Biochemist: The target is a GIY-YIG nuclease family protein from the Bacteroidota/Chlorobiota group, possibly just one domain of it: MNFVYVLKSQQDGKRYIGLTNNLEKRLRQHNSGKVKSTKNRRPFSLVYYEEFEDRSEAAQREKFFKTGKGREFLNNKLMVL

The starting binder is a nanobody: QVQLQESGGGLVQAGGSLRLSCTTSGLTRSFVAVSWFRQAPGEEREFVGAIRLIGGYTDYADSVKGRFTISRDNAKNTFYLQMNSLKTEDTAVYYCAALRAGSRGLPDPEYYWGQGTQVTVSS

Predicted complex (target, then binder):
């Protein structure tokens, strides 16, 4: 199972978008400082994710969330997060 | 089929405290958060706070921050909203809601709502 996930930084309030096969492990990696790109923005909360059997579809969805239209989708669908 | 039922509402004097409960069933791994919302008569539904089901982080609206606390009792499948230092403007129907992640392909995230419980704060 592949997960496209959305984190929110508690330091800056901004999102981070990623892809993993294990949400709980990946969140711990981010919050323990093992991910260089997010180390200085900790802590993070997991605010949303989507499941995919097909990794190719998950990768396309990850790219979509990183676009302006993807950001509009997240803003409109997730109410107040 | 997820079900949520709020309880614990009532009448309380300003400055007082009240704890609401949200008893859940069917809260599968596809759910990402349990949230509290409130709605006063003639107003739109307002976000109060949320707890993330993975990681346990909480967020609160500015109007309640420092006064309200969300917690979870996994053994009872219950989420709590502890409301302290209540004000008359906190008077509303309080709802708990669960946010389901989207499904495969063309996912649409969806909120599932409880029936609500009335909180009335008198001066």
């Amino acid at each position: 199972m592949n997960f496209v996930y959305v984190l929110k930084s508690q330091q800056d309030g901004k999102r981070y978008i990623g892809l993993t096969n294990n949400l709980e492990k990946r969140l711990r990696q981010h919050n323990s400082g093992k991910v260089k790109s997010t180390k200085n923005r900790r802590p993070f909360s997991l605010v949303y994710y989507e499941e995919f059997e097909d990794r190719s579809e998950a990768a396309q969805r990850e790219k979509f969330f990183k676009t302006g239209k993807g950001r509009e989708f997240l803003n409109n669908k997730l109410m107040v997060l | 089929q997820v079900q949520l039922q709020e309880s614990g509402g009532g009448l309380v004097q300003a400055g007082g405290s009240l704890r609401l409960s949200c008893t859940t069933s069917g809260l599968t791994r596809s759910f990402v958060a349990v949230s509290w919302f409130r709605q006063a008569p003639g107003e739109e539904r307002e976000f109060v706070g949320a707890i993330r089901l993975i990681g346990g982080y909480t967020d609160y609206a500015d109007s309640v921050k420092g006064r309200f606390t969300i917690s979870r009792d996994n053994a009872k499948n219950t989420f709590y909203l502890q409301m302290n230092s209540l004000k008359t403007e906190d008077t509303a129907v309080y709802y708990c809601a669960a946010l389901r992640a989207g499904s495969r392909g063309l996912p649409d995230p969806e909120y599932y709502w409880g029936q609500g419980t009335q909180v009335t704060v008198s001066s």

Where does it sit?

Structural biologist: Across the target's strand from Phe44 to Glu50, the neighboring helices and the C-terminal tail. The nanobody's CDR1 meets the strand at Tyr49, and CDR2 covers its earlier part and the helix carrying Leu23. CDR3 reaches Tyr48 and the helix carrying Lys77, while framework residues touch the tail. Numbering runs sequentially along each chain, with no antibody scheme. These structures and binding effects are all computed, so treat them as plausible estimates that have not been measured.

Biochemist: What does the S103T mutation in the nanobody's CDR3 do?

Structural biologist: It is expected to make little difference. Serine only grazes the target's Glu51, and so does threonine. Some contacts shift elsewhere, but the added methyl group seems to find no use, so the starting design stays.

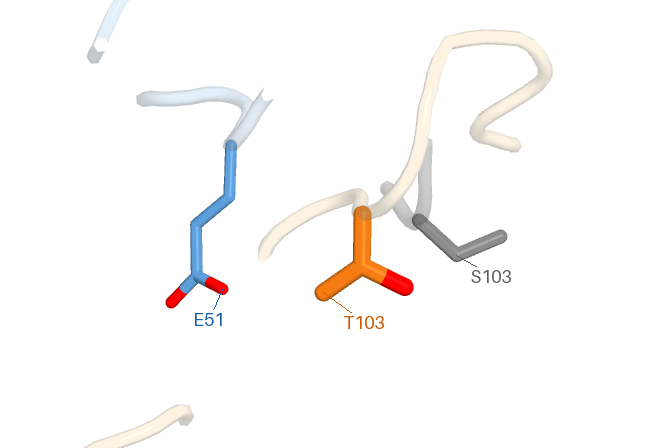
S103T beside the target's Glu51, with the old side chain in gray, the new one in orange and target residues in blue. Only one of the repeated predictions is pictured each time, with dashes for its possible hydrogen bonds; the text counts only contacts that most of the models share.

Biochemist: And P109A, in the same loop?

Structural biologist: Predicted binding is about the same, and proline stays. Its ring rests against the target's Tyr48, Phe73, Lys77 and Leu78. Alanine keeps Tyr48 and Lys77 and gains a backbone hydrogen bond to Lys77, which may offset the smaller hydrophobic surface.

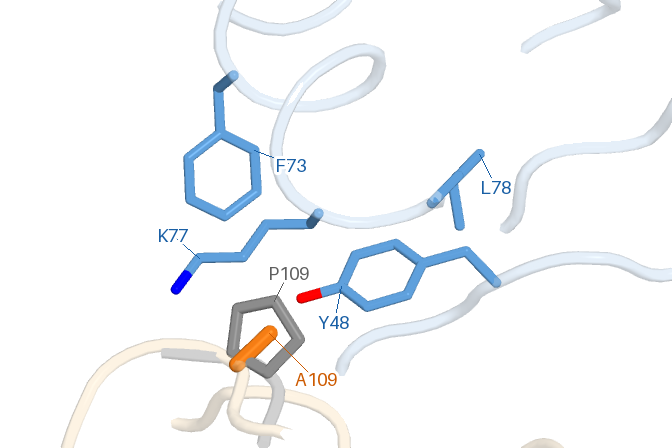
P109A with the target's Tyr48, Phe73, Lys77 and Leu78.

Biochemist: How does Y57L in CDR2 fare?

Structural biologist: That is expected to hurt, so it is dropped. Tyrosine hydrogen bonds to the target's Asn31 and lies against Pro43, Phe44 and Ser45. Leucine has no group to make that bond, but the mutant cannot be placed reliably on the target, so any structural explanation is tentative.

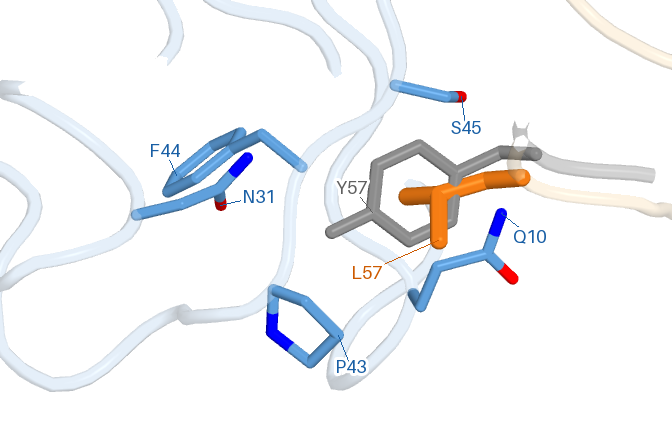
Y57L with the target's Asn31, Pro43, Phe44 and Ser45.

Biochemist: What about Y57N?

Structural biologist: Asparagine is expected to help, and this mutant becomes the best design so far. Of tyrosine's partners it keeps only the target's Ser45, while the binder's Ala101 gains contact with Tyr48. Those contacts alone do not explain the gain. Perhaps a small polar side chain sits more comfortably at this edge of the site.

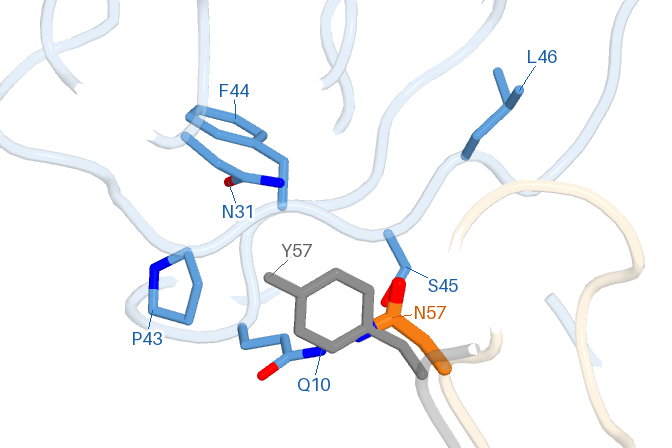
Y57N with the target's Asn31, Pro43, Phe44 and Ser45.

Biochemist: With Asn57 in place, what does R52Y do in CDR2?

Structural biologist: It is expected to help a great deal, and it is carried forward. Arginine touches the target's Val47 and Leu81, whereas tyrosine lies along Ser45, Leu46 and Val47. The binder's Asp59 also gains a salt bridge to the target's Lys8. A flat ring probably covers this largely nonpolar stretch of strand better than a flexible, charged chain.

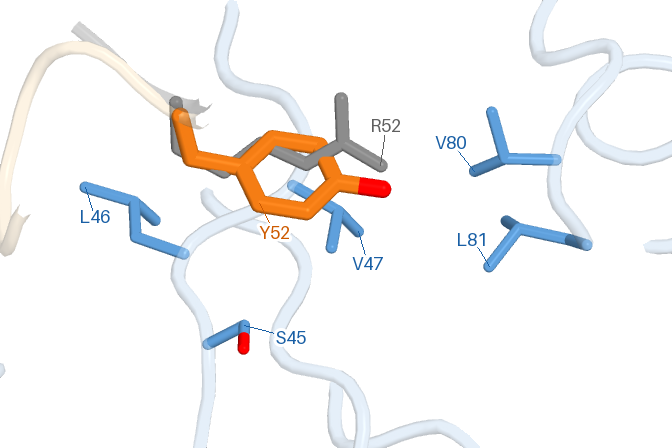
R52Y with the target's Ser45, Leu46, Val47 and Leu81.

Biochemist: And N57F on that background?

Structural biologist: This mutation is expected to hurt badly, so asparagine stays. Phenylalanine keeps the contact with the target's Ser45, adds a backbone hydrogen bond to it and reaches Gln10. However, the binder's Tyr52 loses Leu46, and its Ile54 loses Leu23 and Glu24. The hydrophobic ring seems to gain local contacts by unseating the rest of CDR2.

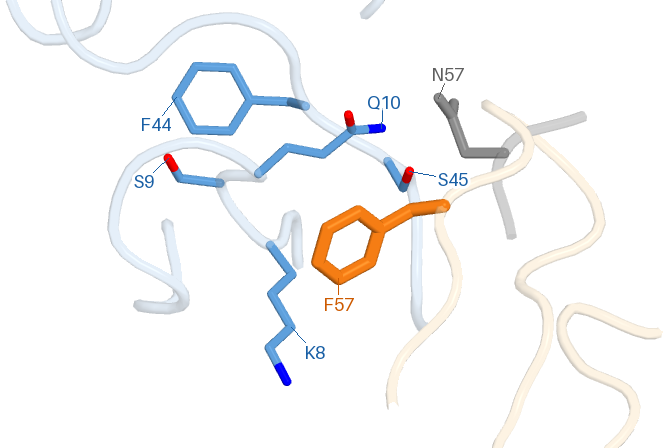
N57F with the target's Lys8, Gln10, Phe44 and Ser45.

Biochemist: What happens with Y111N in CDR3?

Structural biologist: It is expected to hurt and is not kept. Tyrosine leans on Met79 in the target's tail, while asparagine finds no lasting partner. The binder's Gly102 and Pro109 also lose contacts with the target's Tyr48. Asparagine may simply be too short to reach the tail.

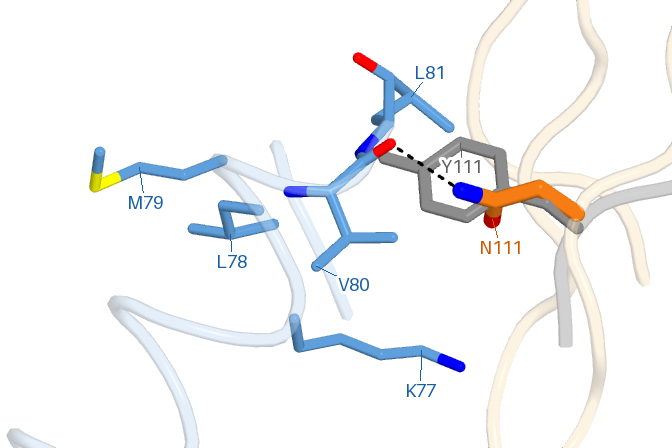
Y111N with the target's Lys77, Leu78, Met79 and Val80.

Biochemist: How about G105T, also in CDR3?

Structural biologist: This one is expected to help, giving a new best design so far. Neither glycine nor threonine makes persistent contact with the target, so the contacts offer no explanation. Threonine allows fewer backbone conformations and might steady the loop, but that is conjecture.

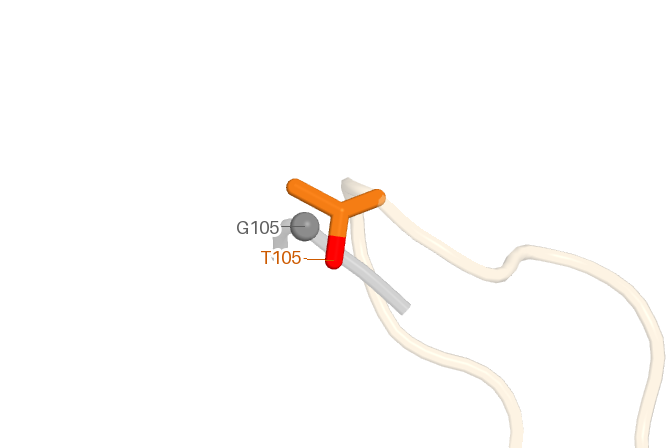
G105T, with no target residue close enough to be drawn.

Biochemist: The design now carries R52Y+Y57N+G105T. What does A101S do to its CDR3?

Structural biologist: No real change is expected, and alanine stays. Both side chains sit against the target's Tyr48, and serine adds a hydrogen bond to the backbone of Tyr49. A hydroxyl must give up water to make such a bond, which may leave little net gain.

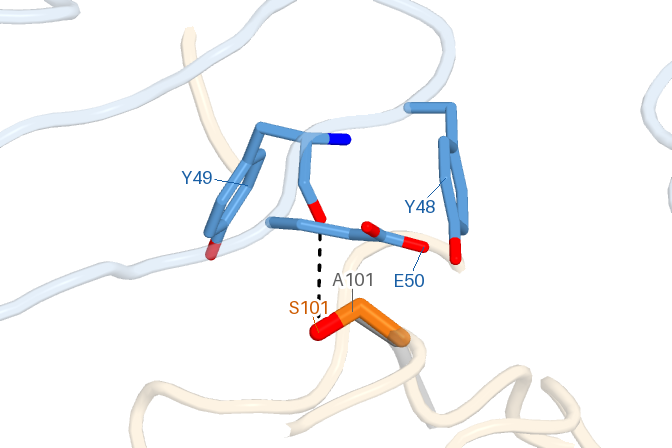
A101S with the target's Tyr48, Tyr49 and Glu50.

Biochemist: And its neighbor, G102R?

Structural biologist: The prediction is roughly level, so glycine remains. Arginine preserves the backbone hydrogen bond to the target's Tyr48 and forms a salt bridge with Glu50. It also comes close to the target's positive Arg61, and the binder's Arg104 loses the salt bridge it now makes with Glu57. The gains and costs plausibly cancel.

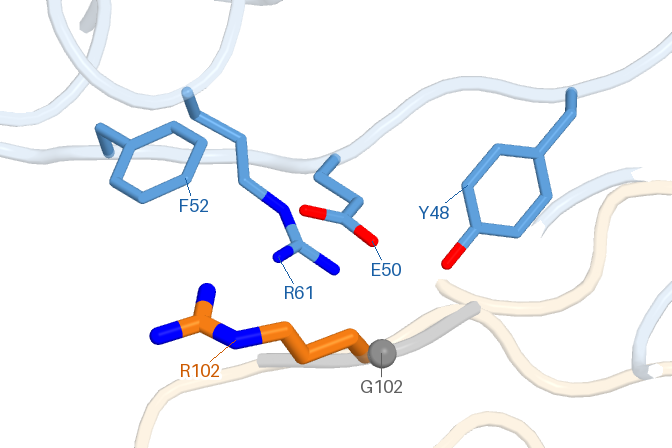
G102R with the target's Tyr48, Glu50 and Arg61.

Biochemist: Back in CDR2, what is the effect of I54Y?

Structural biologist: It is expected to hurt severely and is set aside. Isoleucine nestles among the target's Leu23, Glu24 and Tyr49. Tyrosine keeps only Glu24 and picks up Leu46. Despite new contacts elsewhere, the binder's Phe31 and Gly102 lose their backbone hydrogen bonds to the target's Tyr49 and Tyr48, respectively. The ring may be too bulky for this space between helix and strand.

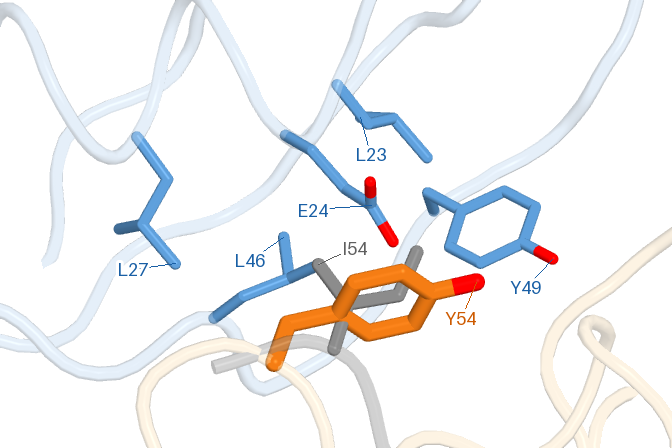
I54Y with the target's Leu23, Glu24, Leu46 and Tyr49.

Biochemist: And I54F?

Structural biologist: Phenylalanine is also expected to hurt a lot, so isoleucine stays. The ring touches the target's Leu23, Glu24, Leu27 and Leu46, but gives up Tyr49, and the binder's Phe31 again loses its bond to that residue. Since both aromatics do this, size or shape is a likelier problem than tyrosine's hydroxyl.

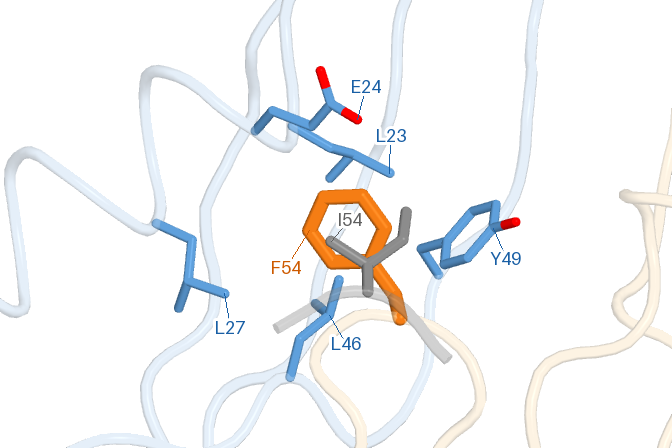
I54F with the target's Leu23, Glu24, Leu27, Leu46 and Tyr49.

Biochemist: What does D59E do, further along CDR2?

Structural biologist: It is expected to be about neutral, and aspartate is retained. Either acid forms the salt bridge with the target's Lys8. Glutamate gives up aspartate's contact with Leu81 at little apparent cost, suggesting that the exact length is not critical.

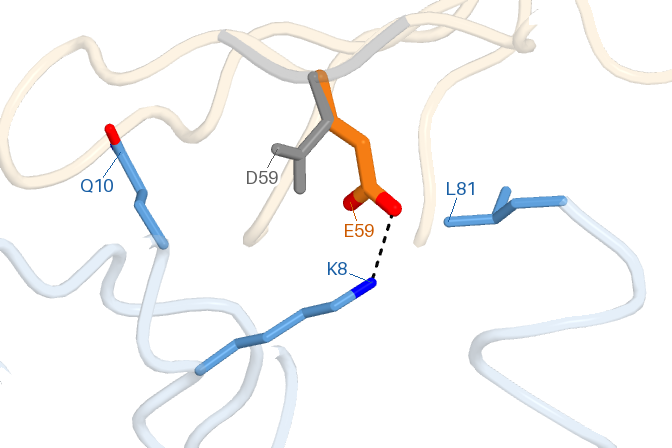
D59E with the target's Lys8, Gln10 and Leu81.

Biochemist: What about D59L?

Structural biologist: Leucine is expected to hurt, so it is not adopted. It touches the target's Val80 instead of Leu81 and cannot form the salt bridge with Lys8. Taken with the glutamate mutant, this suggests that negative charge is what the position contributes.

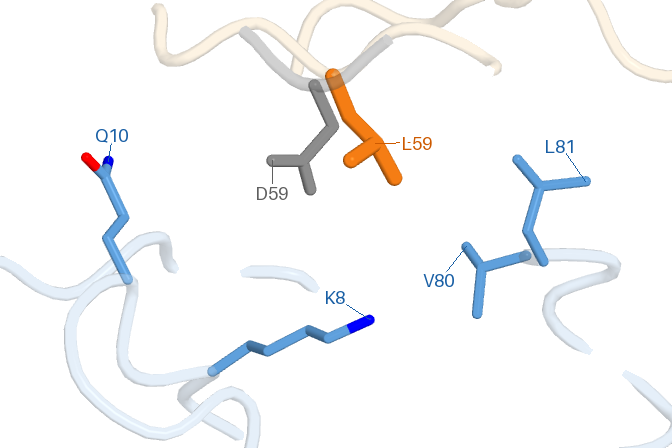
D59L with the target's Lys8, Val80 and Leu81.

Biochemist: How does Y111E in CDR3 compare with the best design so far?

Structural biologist: About equally in the predictions, and tyrosine stays. In this background, tyrosine hydrogen bonds to the backbone of the target's Leu78 and rests against Leu78 and Val80. Glutamate lies against Met79 instead, while the binder's Tyr52 picks up Val80. A ring seems dispensable if the side chain is long enough to lie along the tail.

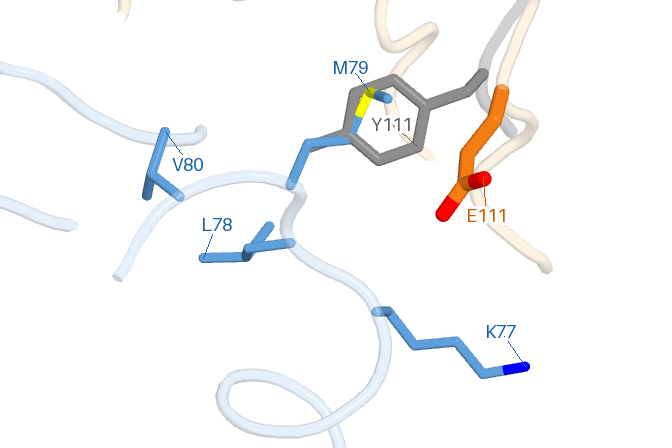
Y111E with the target's Leu78, Met79 and Val80.

Biochemist: And R104F in that loop?

Structural biologist: The mutation is expected to hurt, so arginine remains. Its salt bridge with the target's Glu57 disappears, and phenylalanine merely brushes Glu51 and Glu57. The binder's Tyr111 also loses its hydrogen bond to Leu78. A nonpolar ring is probably a poor match for this acidic patch.

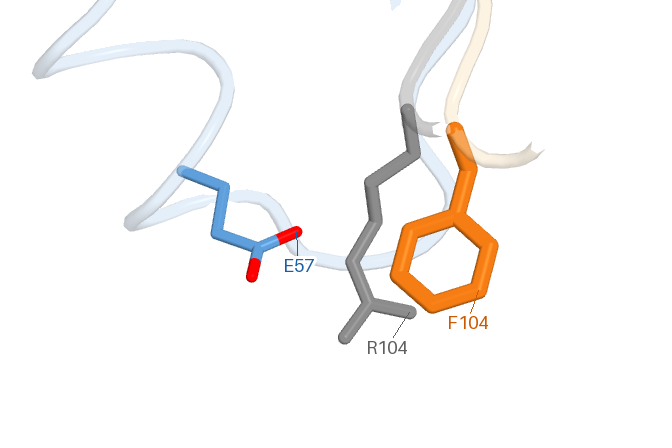
R104F with the target's Glu57.

Biochemist: What does Y111A do?

Structural biologist: It is expected to hurt and is left out. Alanine still touches the target's Val80, but loses both the packing and the hydrogen bond at Leu78. Other binder residues gain contacts with the tail, while Phe31, Tyr52 and Ala101 lose contacts with the strand. As with asparagine, a short side chain may leave the binder less well seated.

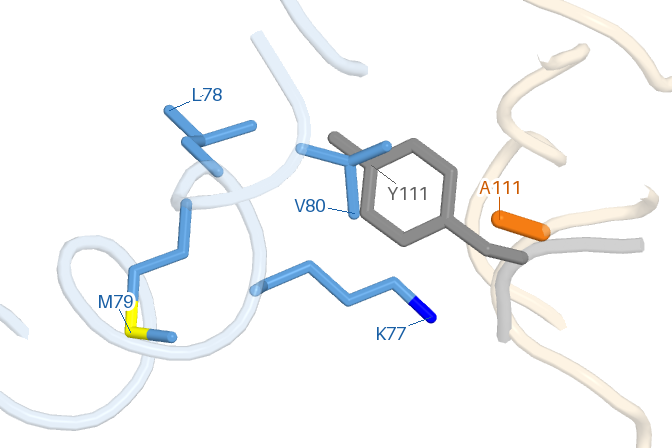
Y111A with the target's Leu78, Met79 and Val80.

Biochemist: And N57I in CDR2?

Structural biologist: Isoleucine is expected to hurt greatly, so asparagine stays. It keeps the target's Ser45 and adds Gln10, but the binder's Ile54 loses Leu23 and Tyr49, and its Phe31 loses the backbone bond to Tyr49. As with phenylalanine, a hydrophobic side chain here appears to disturb the fit nearby.

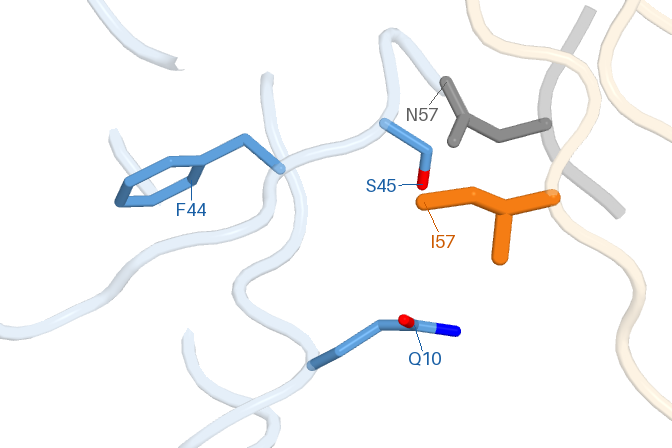
N57I with the target's Gln10, Phe44 and Ser45.

Biochemist: Which design comes out best overall?

Structural biologist: R52Y+Y57N+G105T, which is predicted to bind far better than the starting nanobody, with a confidently modelled interface. Its sequence is: QVQLQESGGGLVQAGGSLRLSCTTSGLTRSFVAVSWFRQAPGEEREFVGAIYLIGGNTDYADSVKGRFTISRDNAKNTFYLQMNSLKTEDTAVYYCAALRAGSRTLPDPEYYWGQGTQVTVSS

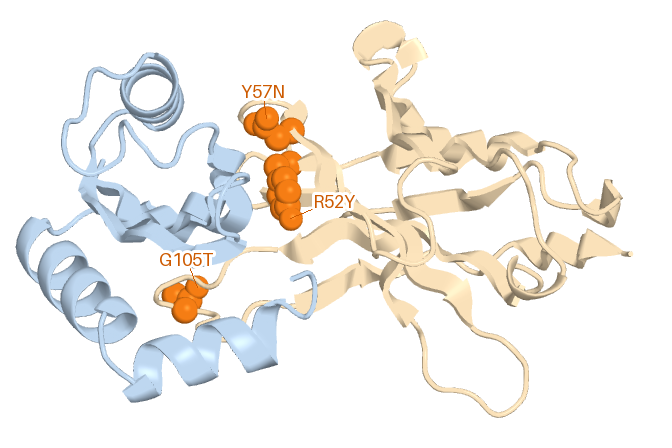
The whole final complex, with the target in pale blue, the binder in pale orange and the side chains of R52Y+Y57N+G105T as orange spheres.

Biochemist: So what does this target want from a binder?

Structural biologist: The predictions favor a close fit along its strand. The binder's Arg29 and Phe31 make backbone hydrogen bonds to the target's Tyr49, and Gly102 makes one to Tyr48, with Val32, Ala101 and Pro109 packed alongside. In CDR2, they favor tyrosine at 52 over the target's Ser45 to Val47, a compact hydrophobe such as isoleucine at 54, and small, polar asparagine at 57.

Around that core, they favor an acid at binder position 59 for the target's Lys8, arginine at 104 near Glu57, and a long side chain at 111 against the tail. The binder's Asp108 pairs with the target's Lys77 and its Phe47 touches Val80, though neither is varied here. Threonine is preferred to glycine at 105, for reasons the contacts do not reveal.

The predictions argue against aromatic rings at 54, purely hydrophobic side chains at 57, nonpolar replacements for the charges at 59 and 104, and short side chains at 111. Extra local contacts are not expected to pay when they loosen the binder's hold on the strand and its neighboring helix.